Client: The target is replication factor A protein 3 from Lipomycetaceae, possibly just one domain of it: MPADSTPRVNATHLHIYPNQTVRLVGKVMEINGDVAVLDAKGTVRVFVPSDNTMAIGHAFEVTGKVQPDLTIRMLDGTDFGTGLNMDNANTLADLVQRFPDIFFSK

The starting binder is a nanobody: QVQLQESGGGLVQAGGSLRLSCAASGSISSFNSMGWYRQAPGKLRELVAAIFRDGITKYADSVKGRFTISRDNAKNTVYLQMNSLKAEDTAVYYCNAAYVTRYETYQYWGQGTQVTVSS

Predicted complex (target, then binder):
């Protein structure tokens, strides 16, 4: 069985996955035209489609392709609202990266 | 500013082995990760192997079981042992070091070393 084809990451892991599609949960801090700035244990700039539904202060799960400059080109997103614990989300990404066998048994 | 220099590349027959070295101009113990990436002509750069500060390693599926990343903090050097080489391993191999802060990821890249695997 192949490894996880859509790795769960926070900002600290992006450099590992150039040109790959990743999943990232971040809190939306700014929206400036087609660029959203998210916080996910670090700052992540996300290029968003014109019909995106991001709202400042919400946690979003972004599925997107990591660019060479470590921005993400968004392909899909899920709004988790204002109640998500970002520390837990960032820790989950850290644990998945450190212990993939526990999360993706083959 | 840290500089990385790769060595150990070359021409090798399929089934053979090479050991790449990446010497850093300063201490490597402070980096969050170091690793090897490769790029074949007409293809995008891809992860080959990474080693994190805590010693956890990651490998691309295509090299798992054949390649081993290691480091020597005293020598400020990261190694890639490549065994059972295949034609599809032909690429330029780049050493990478990453220093991650809350606001940015600073990456340092070597110039690359060519690995060519002949059949």
């Amino acid at each position: 069985m192949p490894a996880d084809s859509t790795p769960r990451v926070n900002a600290t892991h992006l450099h590992i996955y150039p040109n790959q599609t990743v999943r990232l949960v971040g809190k939306v801090m700014e929206i400036n035209g087609d660029v959203a700035v998210l916080d996910a244990k670090g700052t992540v700039r996300v290029f968003v489609p014109s019909d995106n539904t991001m709202a400042i202060g919400h946690a979003f799960e972004v599925t997107g392709k990591v660019q060479p400059d470590l921005t993400i080109r968004m392909l899909d997103g899920t709004d988790f609202g204002t109640g998500l614990n970002m520390d837990n989300a960032n820790t989950l990404a850290d644990l998945v990266q450190r212990f993939p066998d526990i999360f993706f048994s083959k | 500013q840290v500089q990385l220099q790769e060595s150990g590349g070359g021409l090798v027959q399929a089934g053979g082995s090479l050991r790449l070295s990446c010497a850093a101009s300063g201490s490597i113990s402070s980096f969050n990760s170091m690793g090897w990436y490769r790029q074949a002509p007409g293809k995008l750069r891809e992860l080959v192997a990474a080693i994190f500060r805590d010693g956890i390693t990651k490998y691309a599926d295509s090299v798992k079981g054949r390649f081993t990343i290691s480091r020597d903090n005293a020598k400020n050097t990261v190694y890639l042992q490549m065994n059972s080489l295949k034609a599809e391993d032909t690429a330029v191999y780049y050493c990478n070091a990453a220093y991650v802060t809350r606001y940015e990821t600073y990456q340092y890249w070597g110039q690359g070393t060519q690995v060519t695997v002949s059949s």

How does it sit on the target?

Consultant: All the structures and outcomes here are model predictions, untested by experiment. Numbering runs sequentially along each chain, without an antibody scheme.

Target His15 takes hydrogen bonds from the binder's Ser33 and, through its backbone, Tyr37, while binder Ala98, Thr105 and Gln107 pack against it. Neighbouring target Ile16 meets binder Tyr37, Leu47 and Phe52. CDR2 also reaches target Gln97 and Arg98, CDR3 reaches target Thr12, Asp39, Thr43 and Leu70, and the framework touches target Pro18 and Asn19.

Each trial changes the best nanobody so far, called the template, and is compared with it.

Client: The first trial is Phe52Trp in CDR2, where phenylalanine rests against target Ile16. What happens?

Consultant: The variant is predicted to bind more weakly. No reliable pose emerges, possibly because the larger ring is hard to accommodate.

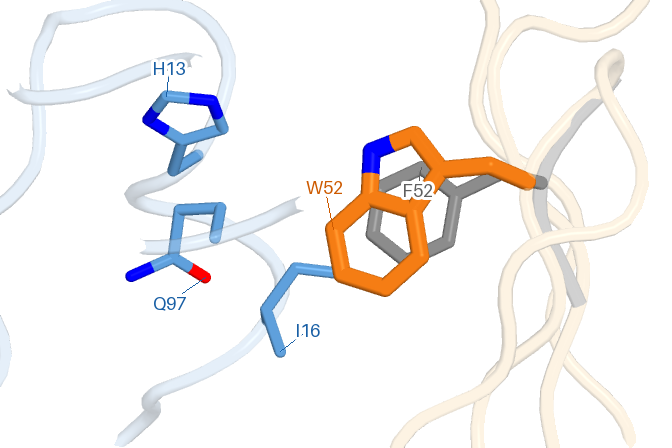
Phe52Trp is shown with the old side chain gray, the new one orange, and target His13, Ile16 and Gln97 blue. In every panel, a dashed line is a polar contact in that particular model; the text counts only contacts that most of the models share.

Client: What about Tyr103Leu in CDR3? The tyrosine only grazes target Thr43.

Consultant: Predicted binding is about the same, so the template stays. Leucine makes no lasting target contact, while binder Tyr37 gains a hydrogen bond to the backbone of target Ile16. The ring at 103 seems dispensable.

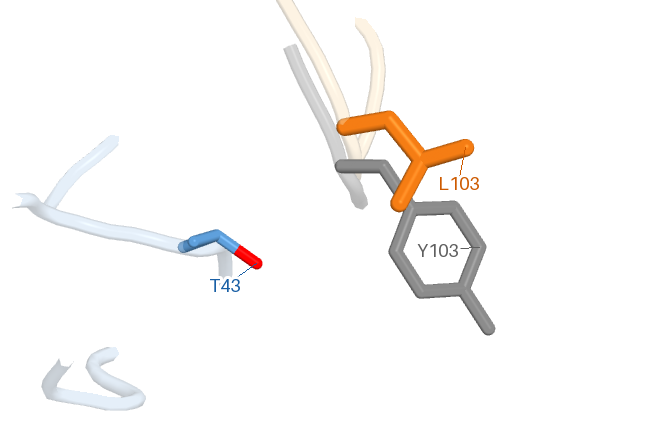
Tyr103Leu is shown beside target Thr43.

Client: And Tyr103Gln, replacing that same tyrosine near target Thr43?

Consultant: This design is predicted to bind more tightly and becomes the template. Glutamine still only brushes Thr43, but binder Lys58 gains a hydrogen bond to target Gln97. A flexible polar side chain may suit this edge of the interface, though its own contacts don't explain the gain.

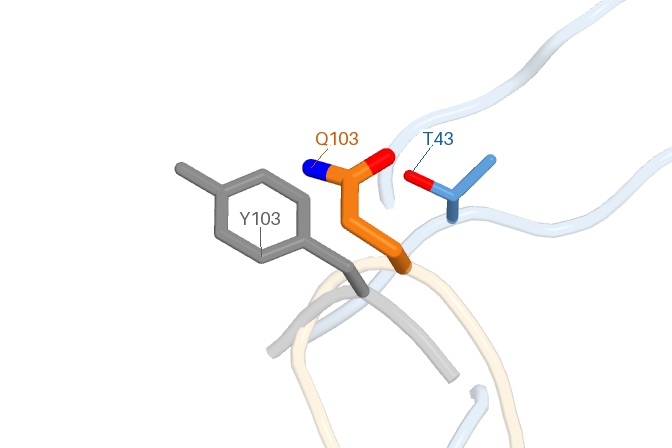
Tyr103Gln is shown beside target Thr43.

Client: In CDR2, Ile56 lies against target Arg98. What does Ile56Met do?

Consultant: Tighter binding is predicted, and the change joins Gln103 in the template. Methionine keeps the Arg98 contact, and relative to the previous template, binder Leu47 and Lys58 gain packing against target Ile16. An unbranched, flexible chain may follow arginine's hydrocarbon stem better and let its neighbours settle.

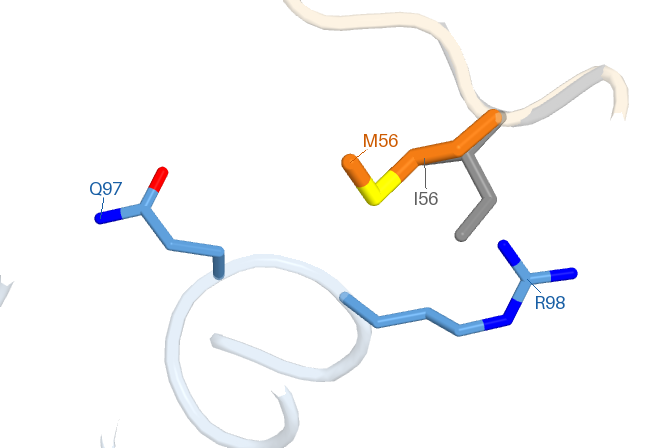
Ile56Met is shown with target Gln97 and Arg98.

Client: How does Phe52Trp, at the contact with target Ile16, fare on this template?

Consultant: It is predicted to bind far more weakly. Tryptophan still meets Ile16, and binder Tyr37 gains a hydrogen bond to that residue's backbone. However, binder Lys58 loses its Ile16 packing and a hydrogen bond to target Gln97. The bulkier ring may keep its own contact at a neighbour's expense.

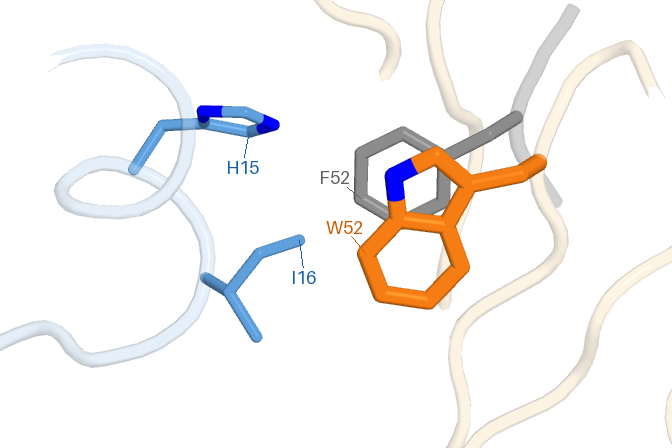
Phe52Trp is shown with target His15 and Ile16.

Client: And Phe52Tyr, adding a hydroxyl to the ring against target Ile16?

Consultant: Much weaker binding is predicted, with no dependable pose. Both replacements add size and a polar group, which suggests that this spot prefers a compact, wholly nonpolar ring.

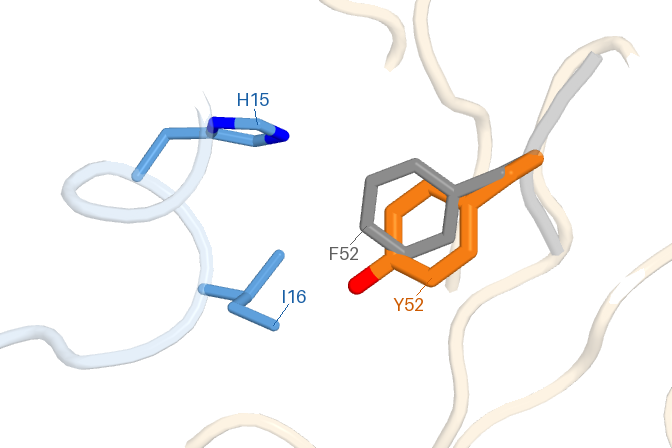
Phe52Tyr is laid onto the template's pose, with target His15 and Ile16.

Client: Tyr106 in CDR3 has no persistent target contact. What comes of Tyr106Ala?

Consultant: The design is predicted to bind more weakly. Alanine has no stable contact either, but the interface shifts. Binder Asn32 gains packing with target Thr12, and binder Phe52 with target His13 and His15. Meanwhile, binder Tyr37 leaves target Pro18, and binder Arg45 and Arg102 lose backbone hydrogen bonds to target Asn19 and Thr43, respectively. The tyrosine may help indirectly by supporting the loop's shape.

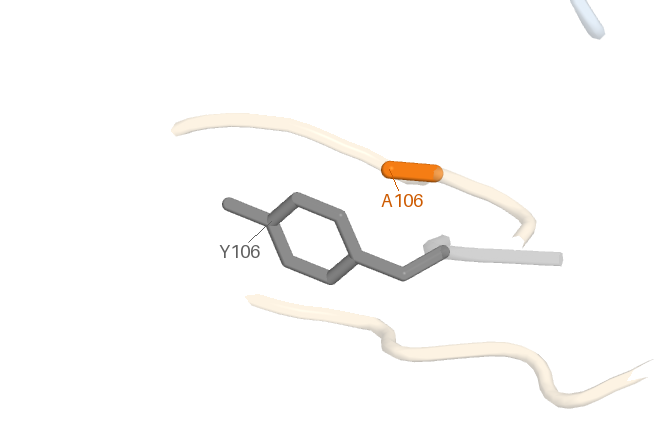
Tyr106Ala is shown with no target residue near enough to draw.

Client: Ser33 in CDR1 hydrogen-bonds to target His15. How about Ser33Lys?

Consultant: The prediction is far weaker binding, and the nanobody cannot be placed with confidence. A long, charged side chain probably fits poorly where little serine reaches the histidine.

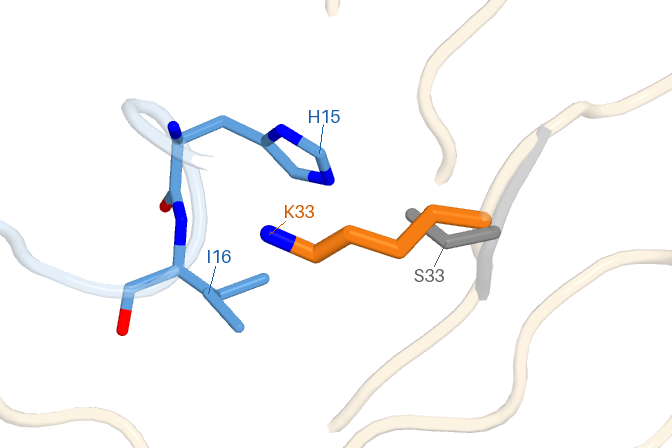
Ser33Lys is laid onto the template's pose, with target His15 and Ile16.

Client: Asn96 in CDR3 lightly touches target His15. What does Asn96Gln do?

Consultant: It leaves predicted binding essentially unchanged and isn't carried forward. Glutamine touches His15 just as lightly, and binder Gln107 gains packing against target Leu70. There appears to be room for a slightly longer neutral amide.

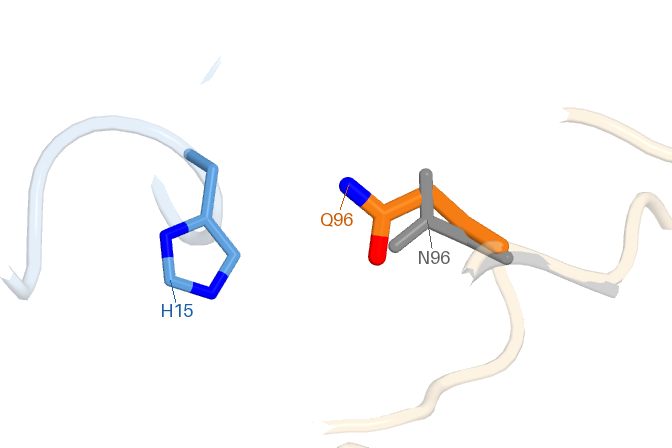
Asn96Gln is shown beside target His15.

Client: What about Gln107Glu in CDR3? In the template, that glutamine skims target His15 and Leu70.

Consultant: This variant is predicted to bind far more weakly, and its pose is uncertain. The two side chains are nearly the same shape, so the cost may come from partly burying a charge or losing a hydrogen-bond donor.

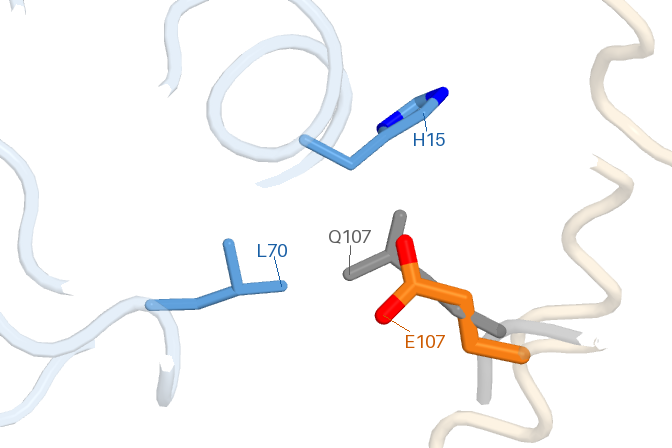
Gln107Glu is laid onto the template's pose, with target His15 and Leu70.

Client: Back at Asn96, on the fringe of target His15, what does Asn96Arg give?

Consultant: Binding is expected to be much weaker, with no trustworthy pose. Since glutamine is tolerated, arginine's extra length or positive charge is the likely difficulty.

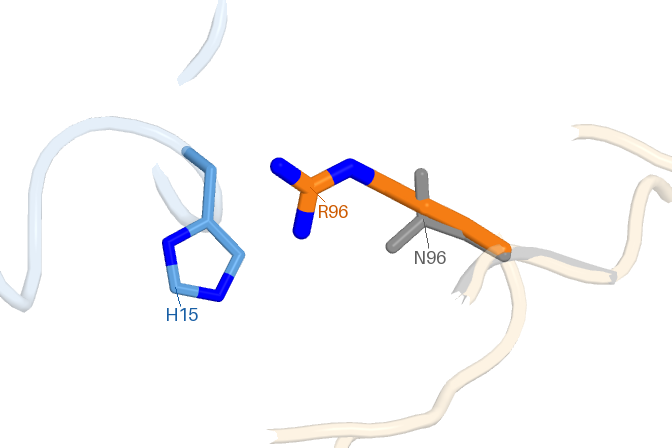
Asn96Arg is laid onto the template's pose, with target His15.

Client: Ser33Ala removes the hydroxyl from the serine that bonds to target His15. What follows?

Consultant: The nanobody is predicted to bind far more weakly and has no convincing pose. Alanine is small, so crowding is unlikely, which points to the hydroxyl itself as important.

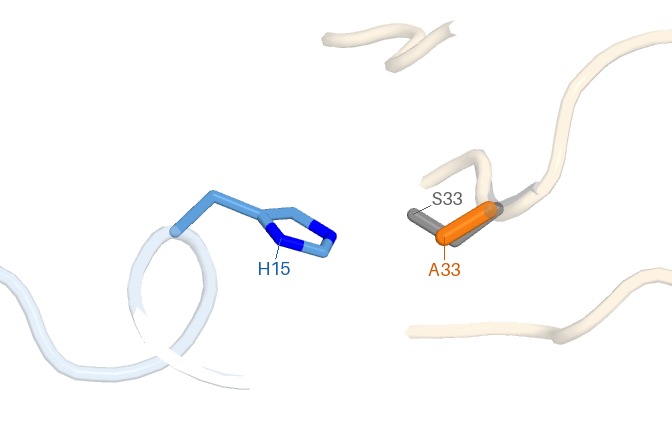
Ser33Ala is laid onto the template's pose, with target His15.

Client: Asp54 in CDR2 forms a salt bridge with target Arg98. How does Asp54Gln do?

Consultant: Far weaker binding is predicted. There is no reliable pose to read contacts from, but neutral glutamine cannot form a salt bridge, and that charge pair plausibly anchors CDR2.

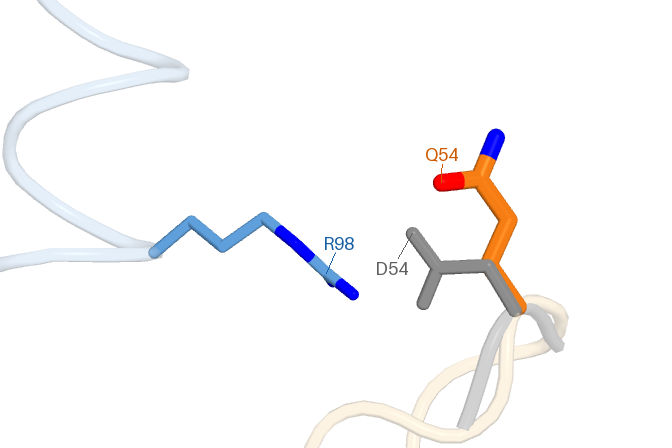
Asp54Gln is laid onto the template's pose, with target Arg98.

Client: Arg102 in CDR3 makes a salt bridge with target Asp39, and its backbone hydrogen-bonds to target Thr43. What about Arg102His?

Consultant: It is predicted to bind about as tightly, so the template keeps arginine. Histidine hydrogen-bonds to Asp39, rests against target Gly42 and preserves the backbone bonds to Thr43, although binder Lys58 loses a hydrogen bond to target Gln97. The new contacts may make up for the salt bridge.

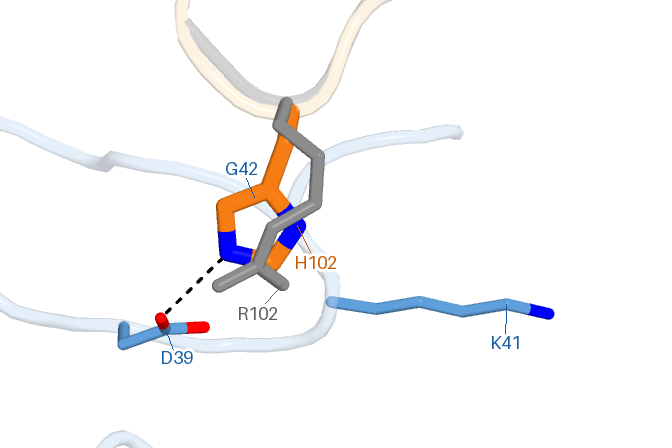
Arg102His is shown with target Asp39, Lys41 and Gly42.

Client: And Ser33Asp, swapping the serine bonded to target His15 for an acid?

Consultant: That change is predicted to weaken binding greatly. Aspartate both hydrogen-bonds to His15 and packs against it. Binder Tyr37 gains a bond to the backbone of target Ile16, and binder Lys58 shifts its packing from Ile16 to target Gln97. But binder Arg102 loses its salt bridge with target Asp39 and its backbone-to-backbone bond with target Thr43. Accommodating the carboxylate may pull CDR3 out of position.

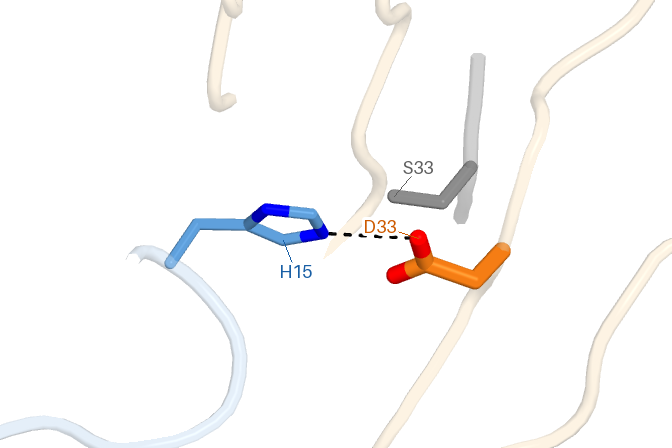
Ser33Asp is shown beside target His15.

Client: What does Ser33Gly do, removing the side chain that bonds to target His15?

Consultant: This too is predicted to bind far more weakly. Glycine hardly reaches His15. Binder Phe52 and Val100 gain packing with target His13 and Ala11, respectively, and binder Thr105 bonds to the backbone of target Thr43. Yet binder Arg45 and Arg102 lose backbone bonds to target Asn19 and Thr43. Taken together, the changes at 33 suggest that a small, neutral hydrogen-bonding group keeps the wider interface aligned.

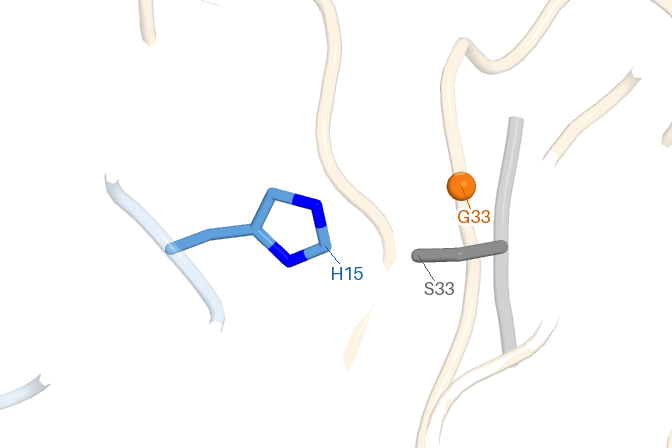
Ser33Gly is shown beside target His15.

Client: Lys58 in CDR2 lies against target Ile16 and hydrogen-bonds to both backbone and side chain of target Gln97. What about Lys58Leu?

Consultant: Much weaker binding is predicted, without a dependable pose. Leucine offers a nonpolar surface but lacks lysine's reach and amino group, so losing the Gln97 bonds is a likely cause.

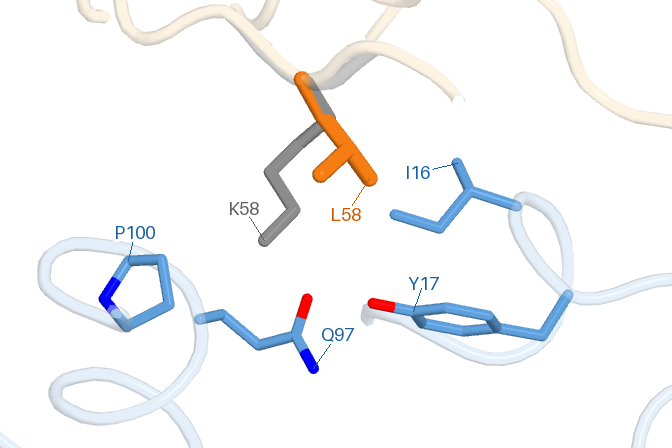
Lys58Leu is laid onto the template's pose, with target Ile16, Tyr17, Gln97 and Pro100.

Client: Which design comes out best overall?

Consultant: The one carrying Tyr103Gln and Ile56Met: QVQLQESGGGLVQAGGSLRLSCAASGSISSFNSMGWYRQAPGKLRELVAAIFRDGMTKYADSVKGRFTISRDNAKNTVYLQMNSLKAEDTAVYYCNAAYVTRQETYQYWGQGTQVTVSS

It is predicted to bind far more tightly than the starting nanobody, with moderate confidence in the modelled interface.

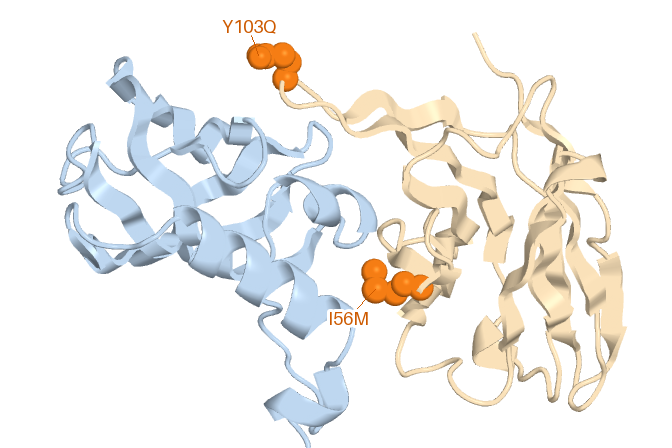
The whole final complex is shown with the target pale blue, the binder pale orange, and the side chains from Ile56Met and Tyr103Gln as orange spheres.

Client: So what does this target want from a binder?

Consultant: The predictions favor a close fit around target His15 and Ile16, with a small hydroxyl from binder Ser33 and a plain aromatic ring from Phe52. At target Gln97 and Arg98, they favor the binder's hydrogen-bonding Lys58, acidic Asp54 and flexible, nonpolar Met56. In CDR3, position 102 can be arginine or histidine, both of which engage target Asp39 and keep the backbone bonds to target Thr43. At 103, glutamine is preferred over tyrosine or leucine.

They argue against enlarging the binder's ring at 52, replacing Ser33, removing the charges at 54 or 58, or trimming Tyr106 despite its lack of steady contact. Beside target His15, they favor neutral amides at binder positions 96 and 107 over arginine at the former or glutamate at the latter.